# Side-chain changes in a nanobody against a phage tail assembly chaperone

Target, a tail assembly chaperone from unclassified Queuovirinae: MDMTKFYTRDSAEKGIKLPLILPNGEKTDEYLVVLGVDSDTFRKANTVAIRSSANVRMTMPKATEEELAAAQDEIELELIATLVTDWSFETECTKANVIEFLRNAPQLRDAVNIKAASRAAFFEKGATN

Starting nanobody (VHH): DVQLVESGGGLVQAGGSLRVSCAASGRTSSLFVMGWFRQAPGKEREFVAAIILDDDSTYYADSVKGRFTISRDSAKNTVYLQMNSLKPEDTAVYYCAAAVFSLGSLVREPENYWYWGQGTQVTVSS

This is the structural model for those sequences.
Amino acid sequence: MDMTKFYTRDSAEKGIKLPLILPNGEKTDEYLVVLGVDSDTFRKANTVAIRSSANVRMTMPKATEEELAAAQDEIELELIATLVTDWSFETECTKANVIEFLRNAPQLRDAVNIKAASRAAFFEKGATN
Amino acid sequence: DVQLVESGGGLVQAGGSLRVSCAASGRTSSLFVMGWFRQAPGKEREFVAAIILDDDSTYYADSVKGRFTISRDSAKNTVYLQMNSLKPEDTAVYYCAAAVFSLGSLVREPENYWYWGQGTQVTVSS
Repeated sequence: MDMTKFYTRDSAEKGIKLPLILPNGEKTDEYLVVLGVDSDTFRKANTVAIRSSANVRMTMPKATEEELAAAQDEIELELIATLVTDWSFETECTKANVIEFLRNAPQLRDAVNIKAASRAAFFEKGATN
Repeated sequence: DVQLVESGGGLVQAGGSLRVSCAASGRTSSLFVMGWFRQAPGKEREFVAAIILDDDSTYYADSVKGRFTISRDSAKNTVYLQMNSLKPEDTAVYYCAAAVFSLGSLVREPENYWYWGQGTQVTVSS
């Protein structure tokens, strides 16, 4: 069996479509393009995010505990947003727009997190269409 | 912020069993993975086991598969490592760790974990 059939990095970097459903369960034609956790993009961003998280107190020495928790959540949100590289919406898929979208759609933030870890989805169906 | 506190370590005879636990507190709703690593004197920290908190998927190091079981309570705030058929080679400080991503097989890499406990000593005498 060809060794390259076990490779996942390029497929994870291409990403896959995550179909979106409304909170009431209604299916839509909308989707996000989500990278896999095997992607170089994610692995680099995660390393940076972990370092930022470890240093939050040092960079915010006068922050309250509530402000520190909010800063941690923003680091996590920014990292999750890195996984979304395209979408079906008319609004441009910029990092800032993705962050705002996921901040206001926490169920989709969670869905992106879970989808990115689903290695089989990136391998069996091809990365993107 | 998240704090992880391990408990349940101790001294046990080879072939015996021990259960360690890790309680998470603080901003625990952000956690997607909890796991265990161990470090013996003079060695690098190594992966032991992890559980994905969303669907209870589990991962084990080959050296412990079949002997150790990771589990959690329904509240997602505490995980357990049941260690059976213990060997002297299992002697180490066991660290609880947590991540904010559902990492899949990346759970094995310590660099992907955001939070760490202080560790609990497990000693297996021959």

The site on the target is mostly helical. It combines hydrophobic residues such as F42, I50 and I114 with polar ones such as R43, E76 and N113, and takes in V37 and D38 from a loop. Numbering is sequential along each chain and follows no antibody scheme.

All structures and binding effects here are computed, so they are plausible estimates rather than measurements. Each candidate is compared with the reference, the best design so far, which is initially the starting nanobody.

## 1. F32Y

In CDR1, F32 rests against target D110, N113 and I114. With tyrosine here, the modelled interaction is about as strong, and the reference stands. Y32 hydrogen-bonds to D110 and still touches N113 but leaves I114, so gain and loss may cancel.

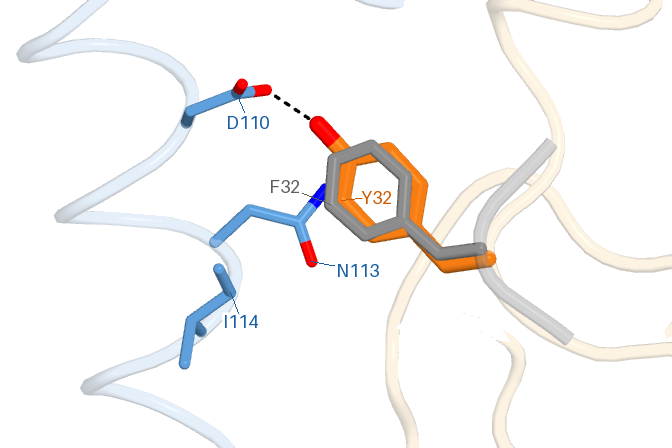
F32Y beside target D110, N113 and I114, with the old side chain gray, the new one orange and target residues blue. Throughout, dashed lines are the polar contacts of just the one model drawn; only those that persist from model to model count as bonds in the text.

## 2. F101W

The CDR3 residue F101 lies against target F42, L79, I80 and N113. Tryptophan weakens the modelled interaction and is dropped. No reliable pose emerges, but the larger ring may be too bulky for this mostly hydrophobic patch.

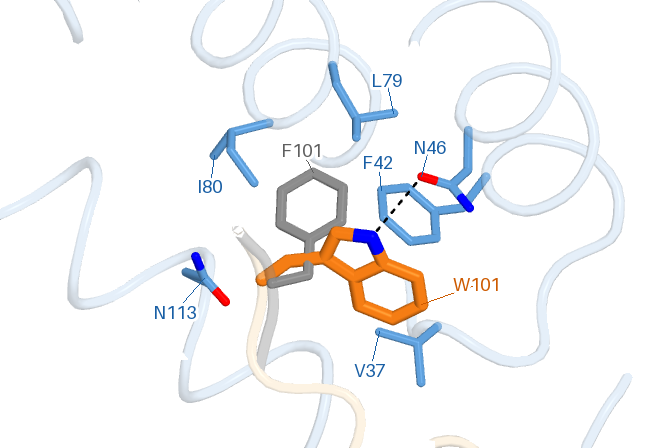
F101W among target V37, F42, L79, I80 and N113.

## 3. D54N

This change removes the charge from CDR2 residue D54, which touches target I114. The modelled interaction hardly shifts, so D54 stays. Asparagine makes the same contact, suggesting that charge alone matters little here.

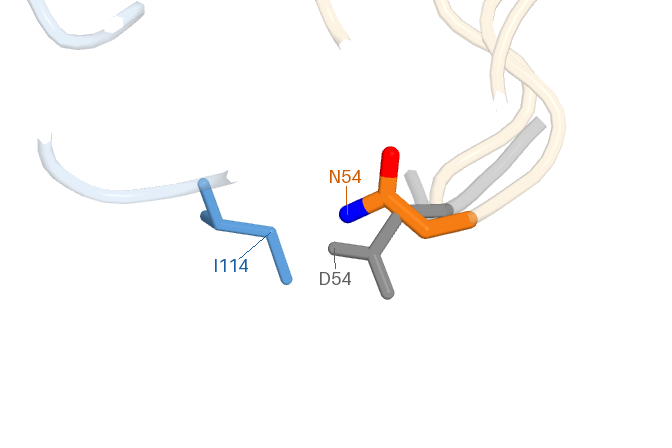
D54N next to target I114.

## 4. R27K

R27 in CDR1 forms salt bridges with target D73 and E76 and lies along A69 and Q72. The modelled interaction gets weaker with lysine, and arginine is retained. The new pose is uncertain. Since lysine keeps the charge, arginine's reach and broad hydrogen-bonding group probably matter.

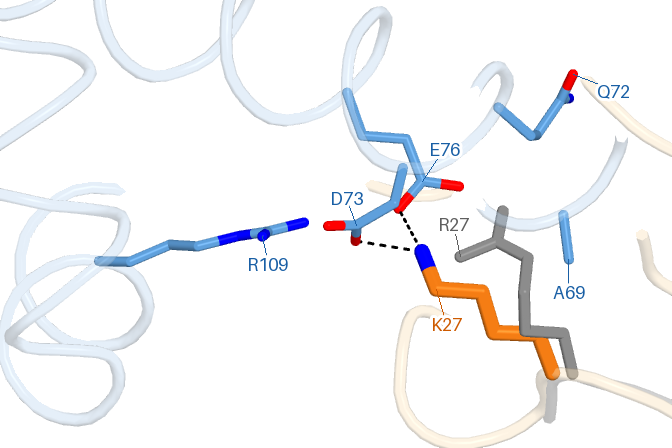
R27K near target A69, Q72, D73 and E76.

## 5. W114T

The CDR3 tryptophan spreads across target A49, I50, S53, I75 and E76. Replacing it with threonine makes the modelled interaction far weaker, and the change is discarded. The complex cannot be placed with confidence, plausibly because so small a side chain leaves this helical surface uncovered.

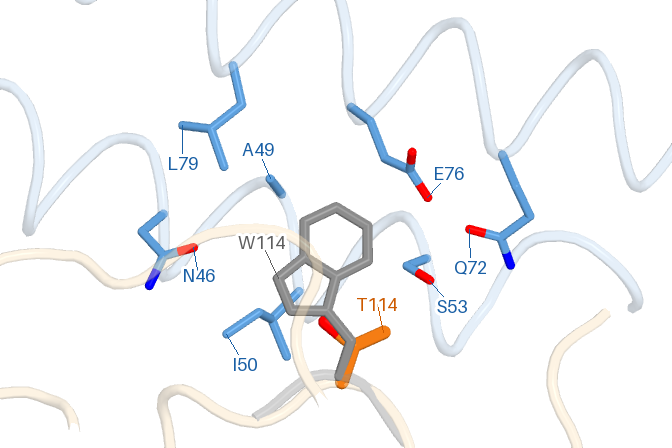
W114T laid onto the reference pose, with target A49, I50, S53 and E76.

## 6. S30T/F32L

Within CDR1, S30 only grazes target E76, while F32 contacts target D110, N113 and I114. Together, the changes weaken the modelled interaction sharply, and neither is kept. There is no dependable pose to inspect. Loss of the aromatic ring is a possible cause, but its effect cannot be separated from that of S30T.

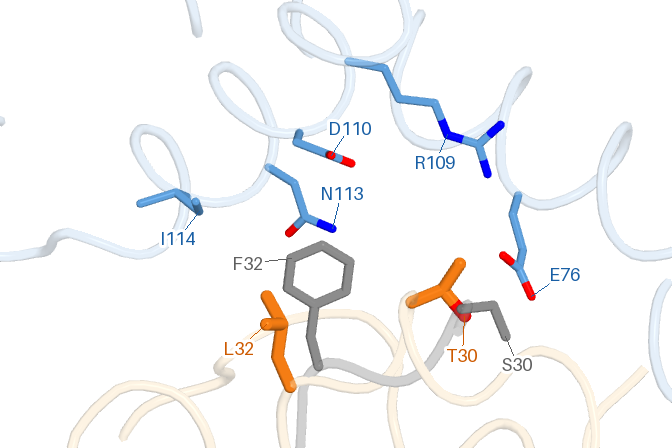
S30T/F32L with target E76, D110, N113 and I114.

## 7. D54Y

An aromatic ring replaces the binder aspartate that touches target I114. The modelled interaction gets stronger, and this candidate becomes the reference. Y54 also contacts I114; elsewhere, binder D1 meets target Q72 and binder S102 gains a hydrogen bond to target N113. A ring probably suits the nonpolar isoleucine better than aspartate or asparagine does, though the other new contacts may contribute.

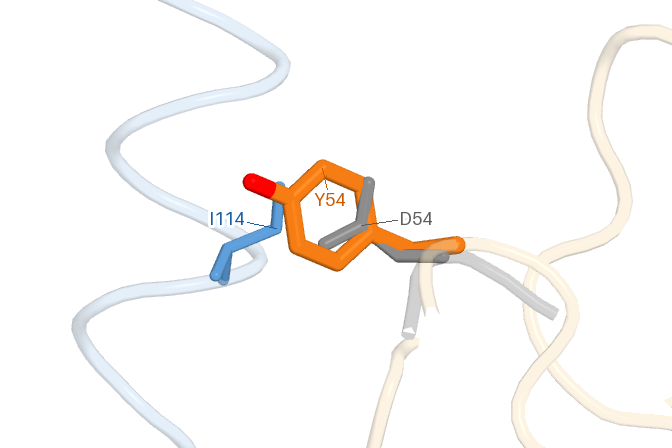
D54Y next to target I114.

## 8. V100T

V100 in CDR3 sits against target E76, and its backbone hydrogen-bonds to target N113. Threonine gives a far weaker modelled interaction, so valine remains. Both contacts persist, although binder W114 loses a hydrogen bond to target N46. The local contacts do not explain so large an effect; burying a hydroxyl in place of a methyl may be costly.

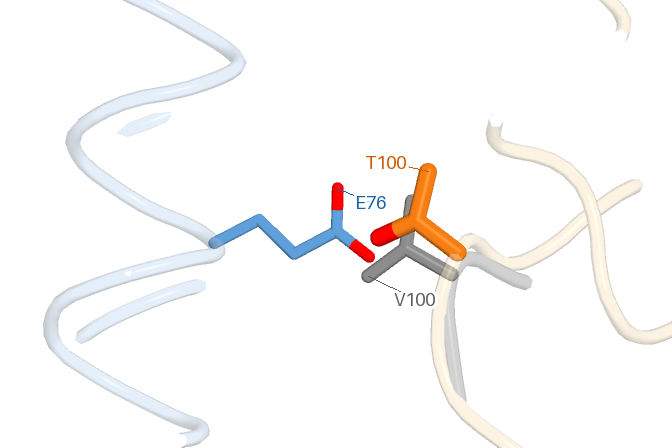
V100T beside target E76.

## 9. L106R/Y113M

In CDR3, L106 touches target V37, and Y113 just brushes target I50. The pair strengthens the modelled interaction and enters the reference alongside D54Y. R106 stays against V37, hydrogen-bonds to its backbone and forms a salt bridge with target D38, while M113 has only marginal contact with I50. This candidate alone cannot show which change is responsible.

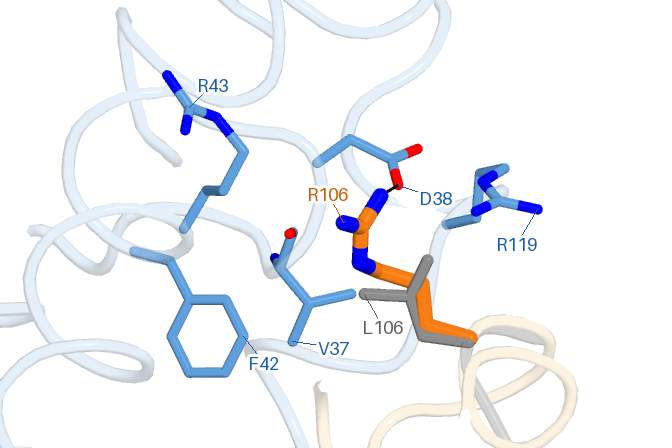
L106R among target V37, D38, F42, R43 and R119.

## 10. S102T/R106Y

Binder S102 hydrogen-bonds to target N113 through both backbone and side chain, and binder R106 engages target V37 and D38. With both replaced, the modelled interaction is much weaker, and the reference is unchanged.

T102 gives up the N113 bonds and touches target A117, while Y106 lies against target D38 and R43, hydrogen-bonding to the latter. Binder S30 gains a bond to target E76, but binder L103 and N112 lose contact with target F42 and N46, respectively. CDR3 seems to be reseated, and either change could be the cause.

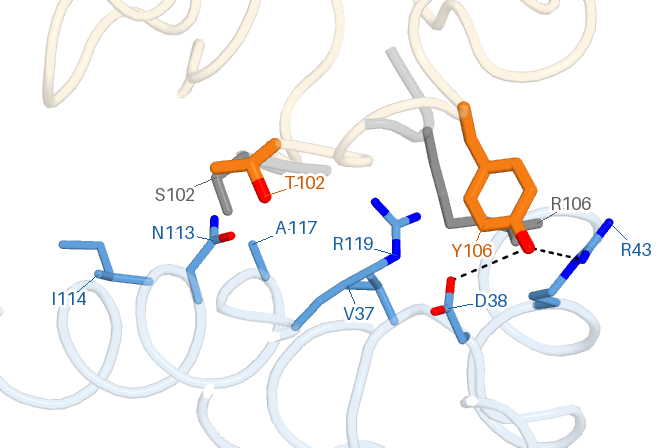
S102T/R106Y with target V37, D38, R43, N113 and A117.

## 11. F101D

In the current reference, binder F101 is surrounded by target V37, F42, I80, L83, N113 and A116. Aspartate greatly weakens the modelled interaction and is not adopted. The pose is unresolved, but a charge would probably be poorly accommodated among these largely nonpolar residues.

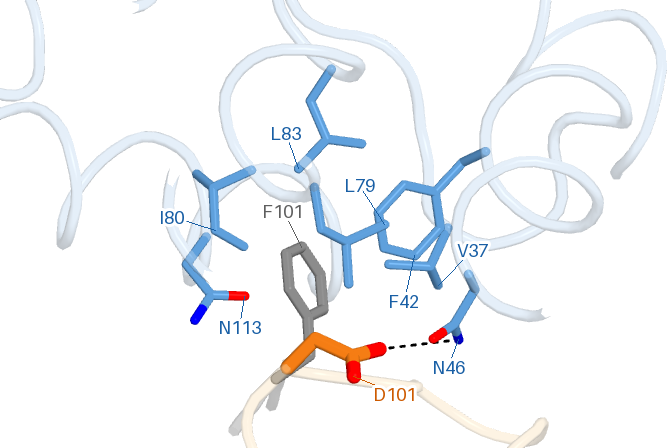
F101D among target V37, F42, I80, L83 and N113.

## 12. R106N

A neutral amide replaces binder R106, which contacts target V37 and pairs with target D38. The modelled interaction holds roughly level, leaving the reference in place. N106 hydrogen-bonds to target D38 and R119. Either these bonds compensate, or the salt bridge is worth little.

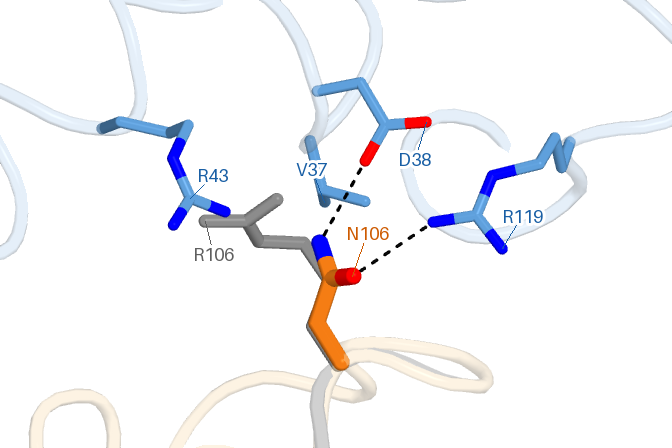
R106N near target V37, D38, R43 and R119.

## 13. R106L

Binder R106, with its contacts to target V37 and D38, reverts to the original leucine. The result is a stronger modelled interaction and a new reference. L106 nestles against target V37, F42 and R43, suggesting that nonpolar packing serves better here than polar bonds.

This design differs from candidate 7 only by Y113M, so the gain in candidate 9 appears to come from methionine. Its faint contact with target I50 does not explain the benefit.

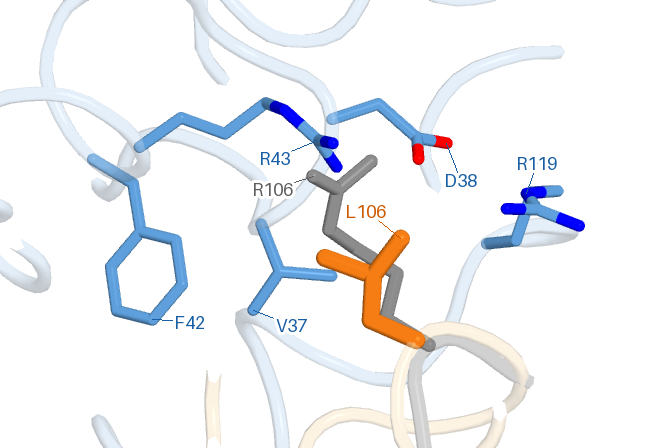
R106L among target V37, D38, F42 and R43.

## 14. L103W

L103 in CDR3 leans on target F42. The modelled interaction becomes far weaker with tryptophan, so leucine is kept. W103 contacts target A117 instead, and binder S102 loses its hydrogen bond to the target N113 backbone, although binder Y115 gains one to target Q72. The bulky ring probably cannot fit in leucine's place and disturbs the neighboring residue.

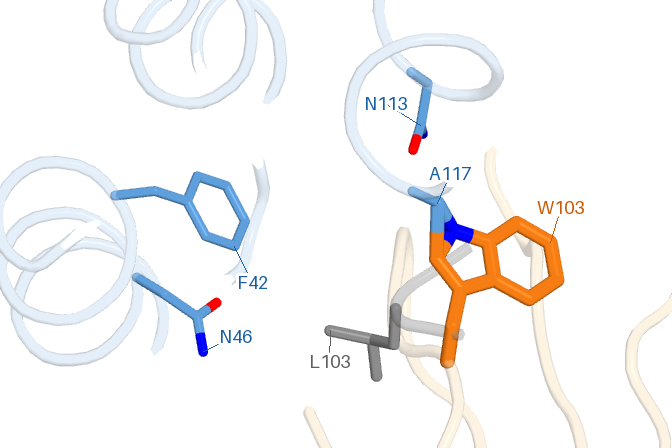
L103W with target F42, N46, N113 and A117.

## 15. F101I

Binder F101 now contacts target V37, F42, L79, I80, L83, N113 and A116. Isoleucine makes the modelled interaction stronger and is carried forward. I101 touches only F42 and N113. Binder F32 gains contact with target I114 and binder Y115 hydrogen-bonds to target Q72, while binder N112 loses its bond to target N46. Given the results with tryptophan and aspartate, a compact hydrophobic residue may let the surrounding loops settle better.

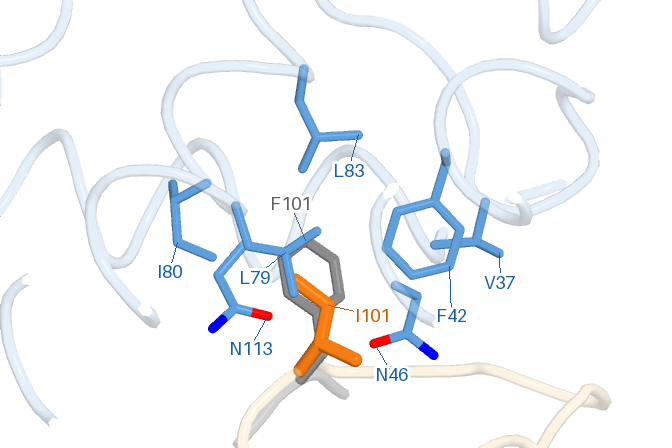
F101I among target F42, L79, I80, L83 and N113.

## The final design and what the target favors

The best design carries D54Y/F101I/Y113M. Its modelled interaction is far stronger than that of the starting nanobody, and its interface is predicted with confidence.

Final sequence: DVQLVESGGGLVQAGGSLRVSCAASGRTSSLFVMGWFRQAPGKEREFVAAIILYDDSTYYADSVKGRFTISRDSAKNTVYLQMNSLKPEDTAVYYCAAAVISLGSLVREPENMWYWGQGTQVTVSS

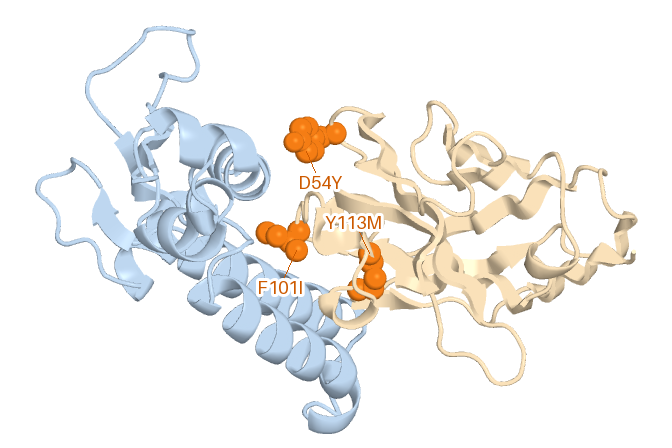
The final complex, with the target pale blue, the binder pale orange and side chains that differ from the start as orange spheres.

The predictions favor an interface carried mainly by hydrophobic CDR3 residues: tryptophan at 114 across target A49, I50 and I75, isoleucine at 101 and leucine at 103 against target F42, leucine at 106 by target V37, and valine at 100. Methionine is preferred to tyrosine at binder position 113, for unclear reasons. In the other loops, the predictions favor arginine at 27 for target D73 and E76 and tyrosine at 54 for target I114, and they accept phenylalanine or tyrosine at 32. Polar links from binder S102, S105 and E109 to target N113, R119 and R43, respectively, are retained, though none is tested alone.

The predictions disfavor tryptophan at binder positions 101 and 103, aspartate at 101, threonine at 100 or 114, and lysine at 27, as well as the pairs S30T/F32L and S102T/R106Y. Overall, they favor a side chain whose size and polarity suit its patch of the target over one that merely makes more contacts.